The target is a PARP catalytic domain-containing protein from Coccinellidae: MRLEDIASYLPLDWYPMDVTTSKYEMFEIEKGTEEYRKISEKFQGKHNMGPIFRIQNPLLFTKFYMKTLEYRLRGDYDILTLYHDSAQANVESIVTYNIDWRYGERFKYGPGVYFSTSSFRANKRANQDLGTDRAMFLVNVLVGRKQVARSGEFFPDFGYDTVVSPDAETYVKYFDHEYYPTYVQYYTSV

The starting minibinder has 63 residues: MTEEQRREIAAARRRLARLMRAQGASDEEILRFFADFAESTRIIQSGDPEAQLAFIRRQRRRR

Folding the sequences together gives this model.
């Protein structure tokens, strides 16, 4: 099955791929392109920056797309571009299966997947638990009804799909398929 | 839900099922995924906090 046979909702800038032989493909975005200019600005920092890859996983993207359709039935929603920093060793798992809460630590707002509003905050959080060989993910995150975290909460109250830290710098997701990793930059934290 | 929204969802479900089959999923796996997928919206809209917690915990026991 060719990607173009199912492409009506996929991003227009995706490179063709064969979905029967590959679960995902990663394409290094070329310097000098408009894509590179727009995306590289989101990864600026003081670290030793490596290549940036676009992540193409049709199954994960389609699951995320279907969740946006369901959210539209619930009411207003946003898709935020947020950051998730990880060890480079975890990249294949993340691009294949999505970000998994089981690999996280320090669950201040309960077990879930944690996202930062900036690469700086994502890097600072990861420095507590990870080595220096890093991969910074840019992630589209579906947010419908969010609540500000309260002390001692482990899950969102009923009717909320998202928890936000009091300083608005951290978003936590608890339901599957509500985020999609769009790009990753390999880097070495300093 | 409008008729257009219903058609869009049905088309997306068919395309996802085609993708899952292309990557080796069985018909049973596909049906189970869609049953779980639709349940999340019902639970959030139900106003039942115990059902919501149970659903999150059930998700976590799966991949």
């Amino acid at each position: 099955m060719r990607l173009e046979d199912i492409a009506s909702y996929l991003p227009l800038d995706w490179y063709p791929m064969d979905v029967t032989t590959s679960k995902y493909e990663m394409f290094e975005i070329e310097k000098g392109t408009e894509e590179y200019r727009k995306i590289s600005e989101k990864f600026q920092g003081k670290h030793n920056m490596g290549p940036i890859f676009r992540i193409q996983n049709p199954l994960l993207f389609t699951k995320f797309y279907m969740k946006t359709l369901e959210y539209r039935l619930r009411g207003d929603y946003d898709i935020l571009t947020l950051y998730h920093d990880s060890a480079q060793a975890n990249v294949e798992s993340i691009v294949t299966y999505n970000i998994d809460w089981r690999y996280g630590e320090r669950f201040k707002y309960g077990p879930g997947v944690y996202f930062s509003t900036s690469s700086f905050r994502a890097n600072k959080r990861a420095n507590q638990d990870l080595g220096t060989d890093r991969a910074m993910f840019l992630v589209n995150v579906l947010v419908g009804r969010k609540q500000v975290a309260r002390s001692g909460e482990f899950f969102p109250d009923f009717g909320y799909d998202t928890v936000v830290s009091p300083d608005a710098e951290t978003y936590v997701k608890y339901f599957d398929h509500e985020y999609y990793p769009t790009y990753v930059q390999y880097y070495t934290s300093v | 839900m409008t008729e257009e929204q219903r058609r869009e969802i049905a088309a997306a479900r068919r395309r996802l099922a085609r993708l899952m089959r292309a990557q080796g999923a069985s018909d049973e796996e596909i049906l189970r995924f869609f049953a779980d997928f639709a349940e999340s919206t019902r639970i959030i809209q139900s106003g039942d906090p115990e059902a919501q917690l149970a659903f999150i915990r059930r998700q976590r026991r799966r991949r």

The binder's first two helices lie against a target helix bearing Lys63, Met66 and Glu70, while its third meets target loops around Phe155 and Phe175. All structures and effects here come from comparing computed models, not from measurements.

Q: Does the Arg61Met design bind better or worse than the start?

A: Neither; predicted binding is about the same. In helix 3, both side chains only graze target Arg102, so the charge seems to matter little. The start remains the current lead.

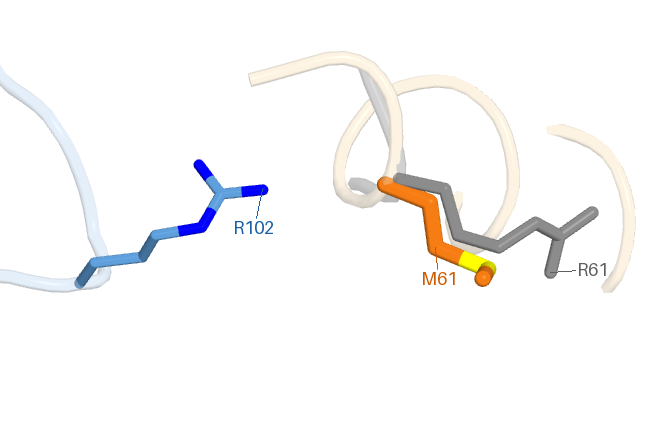
Arg61Met beside target Arg102, with the old side chain gray, the new one orange and the target blue. These views use one predicted model apiece and draw its polar contacts as dashes; the text follows the consensus of the predictions, so the two can differ.

Q: Do Leu16Arg and Arg62Leu together gain or lose affinity?

A: They lose a great deal of predicted affinity. Leu16 in binder helix 1 rests against target Thr62, Lys63 and Met66, whereas binder Arg62 hardly reaches the target. Burying a charge at 16 is a plausible cause, but this design cannot be placed reliably, so its contacts are unknown.

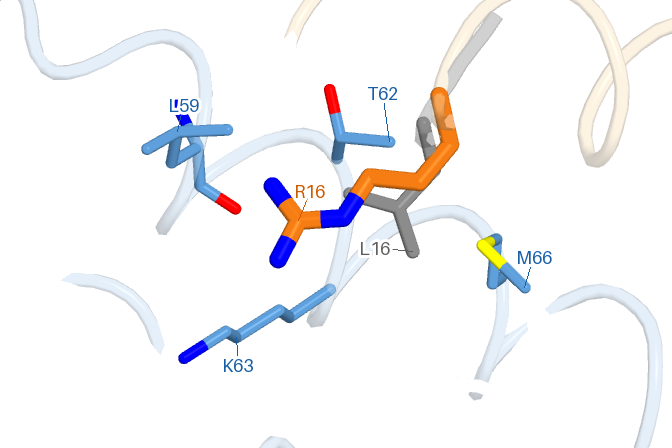
Leu16Arg with target Leu59, Thr62, Lys63 and Met66.

Q: Is Leu16Phe tolerated without loss of affinity?

A: Yes, modelled affinity is essentially unchanged. The ring keeps leucine's partners and adds target Leu59, suggesting room for a larger nonpolar group. The replacement is not kept.

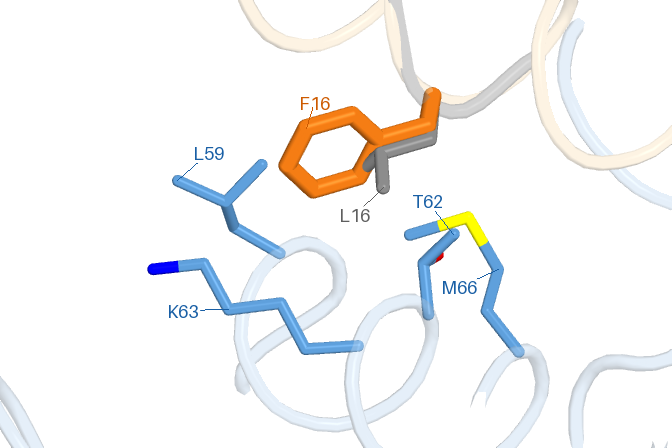
Leu16Phe with target Leu59, Thr62, Lys63 and Met66.

Q: Should I worry about what Gln23Ala with Gln52Lys does to binding?

A: Yes, binding is predicted to worsen. Alanine in helix 1 loses a hydrogen bond to the backbone of target Val19. Lysine in helix 3 trades bonds to the target backbone at Asp157 and Gly159 for one at Pro156, and leaves target Phe175. Either replacement could be responsible.

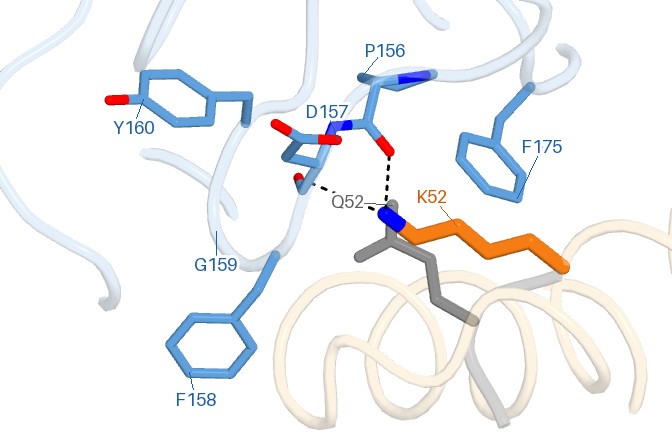
Gln52Lys with target Pro156 through Tyr160 and Phe175.

Q: Does a design with Ala22Ser and Phe37Lys bind better or worse than the current lead?

A: Worse; computed binding drops. Binder position 22 touches target Met1 either way. In helix 2, Phe37 lies against target Met66, Lys67, Glu70 and His177. Lysine pairs with target Glu70 but approaches Lys67, so repulsion and lost packing may outweigh the salt bridge.

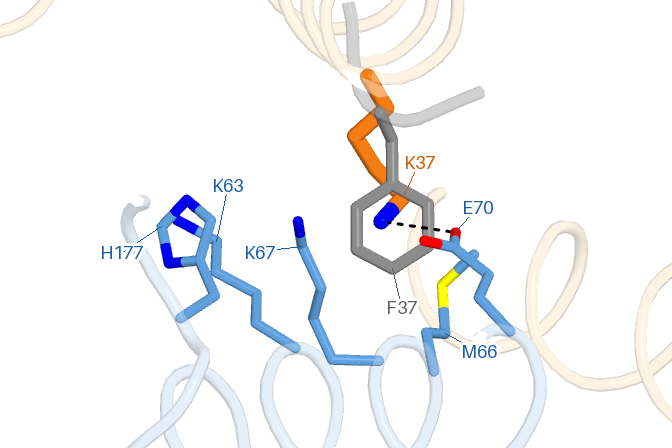
Phe37Lys with target Met66, Lys67, Glu70 and His177.

Q: Is affinity gained or lost with Arg18Ala and Arg60Leu?

A: Neither, in the prediction. Alanine in helix 1 gives up target Met1. Leucine in helix 3 keeps target Trp101 but loses hydrogen bonds to Arg102 and Pro111, which appear dispensable here. The current lead stands.

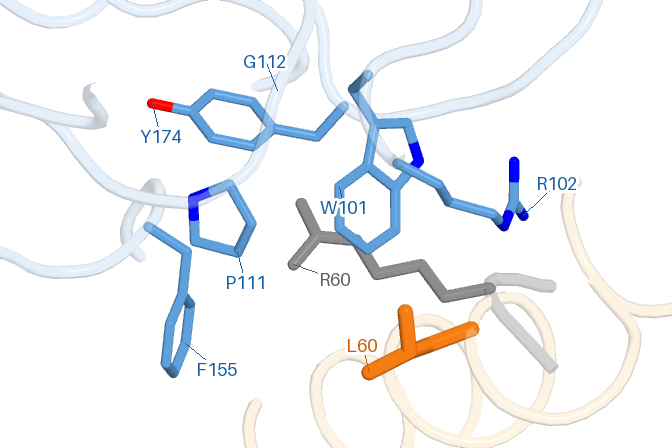
Arg60Leu with target Trp101, Arg102 and Pro111.

Q: Can the binder take Leu19Trp and Ile44Ser without losing affinity?

A: Yes, expected affinity holds steady. Tryptophan in helix 1 retains target Val19, Pro58 and Leu59 but leaves Ile6 and Thr62. Serine in helix 2 exchanges packing against target Arg74 and Phe175 for a possibly compensating hydrogen bond to Arg74. Neither is carried forward.

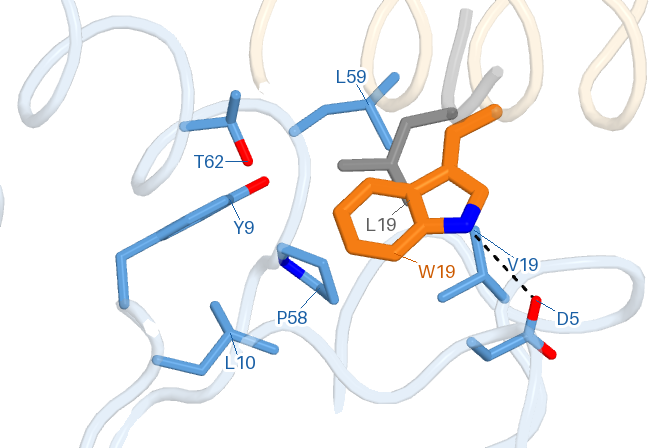
Leu19Trp with target Val19, Pro58, Leu59 and Thr62.

Q: Are Phe37Val and Arg60Ile together cause for concern?

A: No, they seem to leave predicted binding alone. Valine keeps only target Glu70 among the ring's partners, and isoleucine only target Trp101. An aromatic at binder position 37 thus looks optional, making charge a likelier problem for Phe37Lys than lost bulk. The current lead is unchanged.

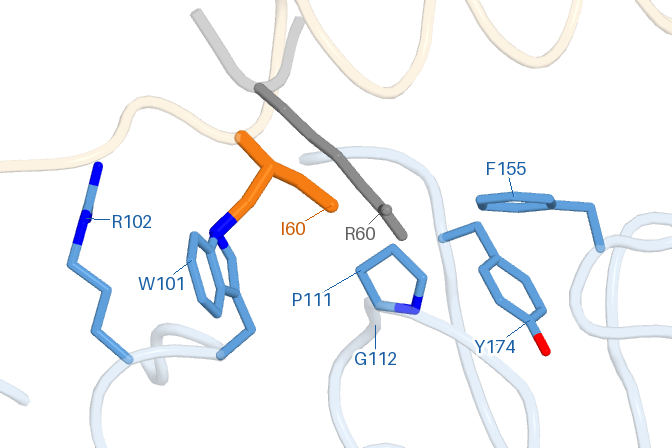
Arg60Ile with target Trp101, Arg102 and Pro111.

Q: Is binding better or worse with Arg15Glu and Ile56Phe?

A: Better; predicted binding improves, and this becomes the current lead. Glutamate in helix 1 keeps target Tyr9 and adds Ala7. Phenylalanine in helix 3 keeps target Phe155 and Phe175 and adds Pro156 and Tyr174. A ring plausibly fills this aromatic patch better, though either replacement may contribute.

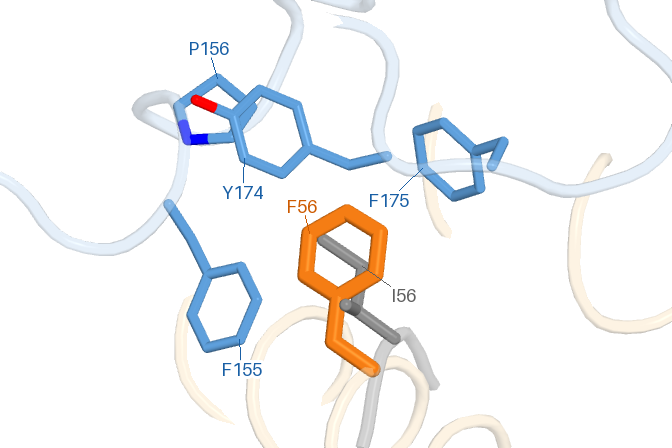
Ile56Phe with target Phe155, Pro156, Tyr174 and Phe175.

Q: Does the Phe33Glu design gain or lose affinity?

A: It gains modelled affinity and becomes the current lead. Phenylalanine in helix 2 leans on target Lys63 and His177. Glutamate leaves the histidine but forms a salt bridge with the lysine, which apparently prefers an opposite charge to a ring.

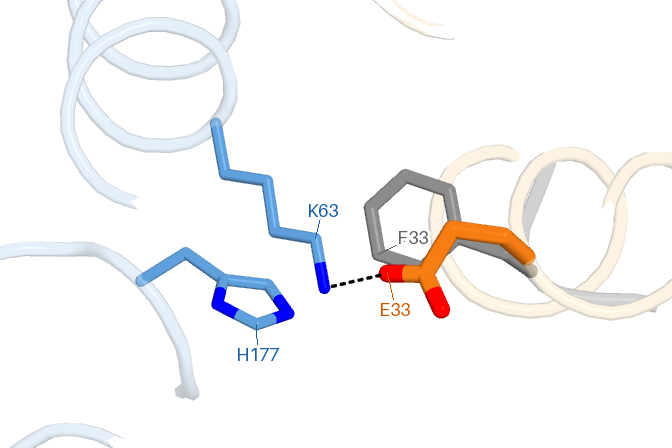
Phe33Glu with target Lys63 and His177.

Q: Is Gln59Asp tolerated?

A: No, computed affinity falls. In the current lead, this helix 3 glutamine only brushes target Trp101, Arg102 and Asp176, and aspartate brushes just Trp101. Such faint contacts do not explain the loss.

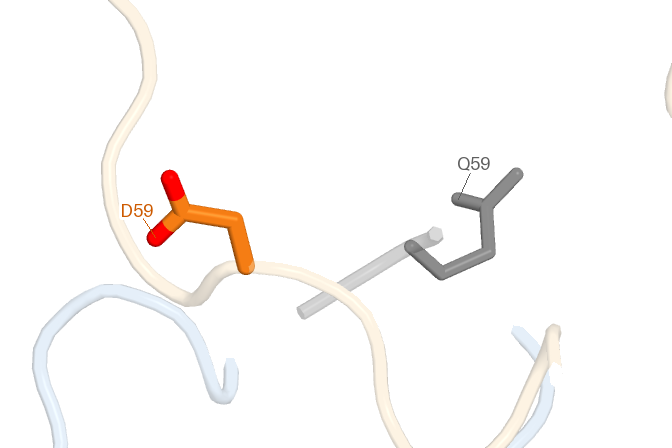
Gln59Asp, with the old binder overlaid on the new pose and no target residue near enough to draw.

Q: Should I worry about combining Glu8Tyr and Arg13Leu?

A: No, they are expected to enhance binding, and both join the current lead. In helix 1, tyrosine keeps target Leu69 but gives up glutamate's salt bridge to Arg72, while position 13 skims target Met66 either way. These contacts offer no clear reason, although elsewhere binder Ser40 gains a hydrogen bond to target Glu70.

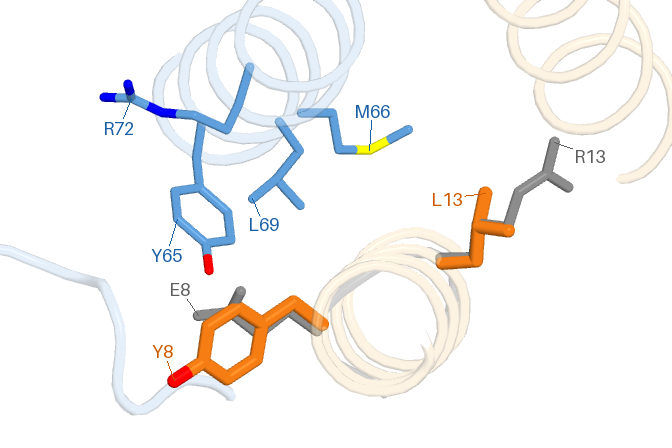
Glu8Tyr and Arg13Leu with target Tyr65, Met66, Leu69 and Arg72.

Q: Does a design with Glu33Lys and Phe56Ile bind better or worse?

A: Worse; modelled binding drops. Lysine replaces the salt bridge to target Lys63 with a like-charge encounter. Isoleucine keeps target Phe175 but loses Phe155 and Tyr174. Both plausibly hurt, but their shares cannot be separated.

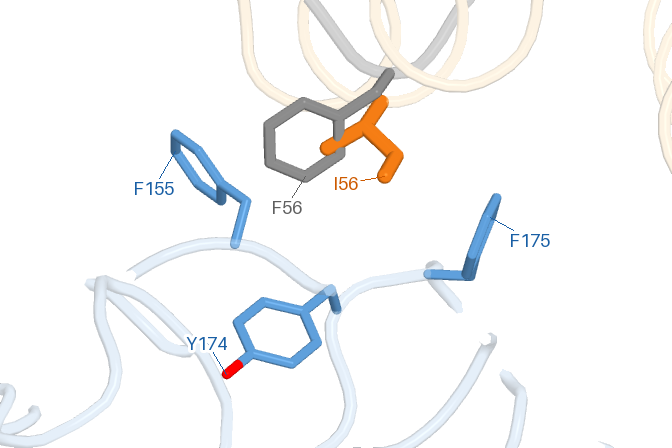
Phe56Ile with target Phe155, Tyr174 and Phe175.

Q: Does Asp48Gly gain or lose affinity?

A: It loses predicted affinity. Either residue sits at the fringe of target Phe158, so direct contacts give no explanation. Glycine might loosen the binder loop leading into helix 3.

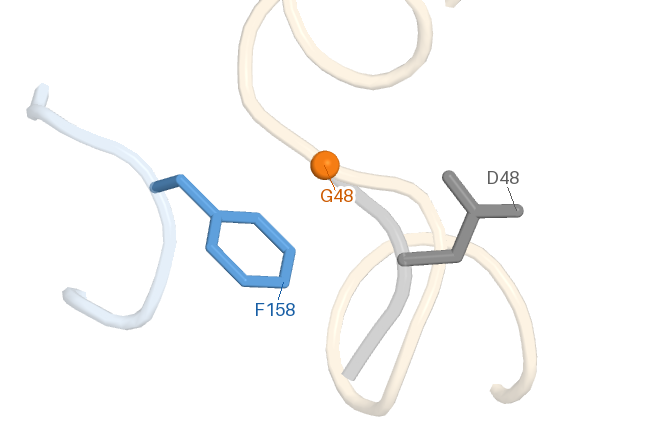
Asp48Gly with target Phe158.

Q: Are Ala12Phe and Glu15Trp tolerated together?

A: No, affinity is predicted to fall. In helix 1, alanine touches target Tyr65, while phenylalanine also reaches Tyr9, Thr62 and Met66. Tryptophan keeps target Ile6 and Tyr9 but loses Ala7. Binder Gln5, Ile9 and Leu16 all shed contacts, suggesting that the added bulk shifts the helix.

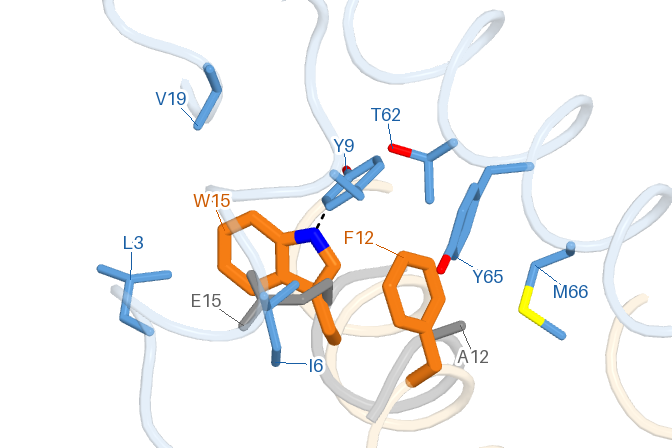
Ala12Phe and Glu15Trp with target Ile6, Tyr9, Thr62, Tyr65 and Met66.

The best design overall carries Glu8Tyr, Arg13Leu, Arg15Glu, Phe33Glu and Ile56Phe: MTEEQRRYIAAALRELARLMRAQGASDEEILREFADFAESTRIIQSGDPEAQLAFFRRQRRRR

It is predicted to bind far better than the start, and its interface is modelled with confidence.

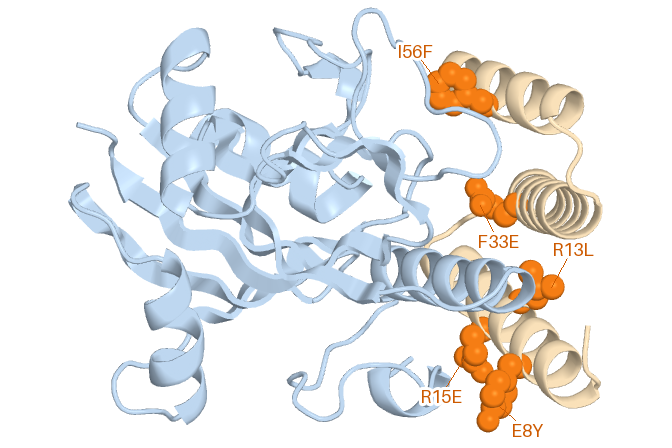
The final complex, with the target pale blue, the binder pale orange and side chains that differ from the start as orange spheres.

The predictions favor a nonpolar face on binder helix 1: Ile9 against target Leu69 and Leu73, Leu16 against target Thr62 and Met66, and Leu19 against target Pro58 and Leu59. Aromatics are tolerated at 16 and 19. In helix 2, the clearest preference is for glutamate at 33, opposite target Lys63, while 37 accepts phenylalanine or valine. In helix 3, phenylalanine at 56 appears to suit target Phe155, Tyr174 and Phe175, though its gain comes jointly with binder Glu15. Binder Tyr8 and Leu13 are likewise favored as a pair.

The predictions disfavor glycine at binder position 48 and aspartate at 59. On the less specific evidence of paired replacements, they also argue against positive charge at 16, 33 or 37, giving up both Gln23 and Gln52, and placing bulky rings at 12 and 15 together.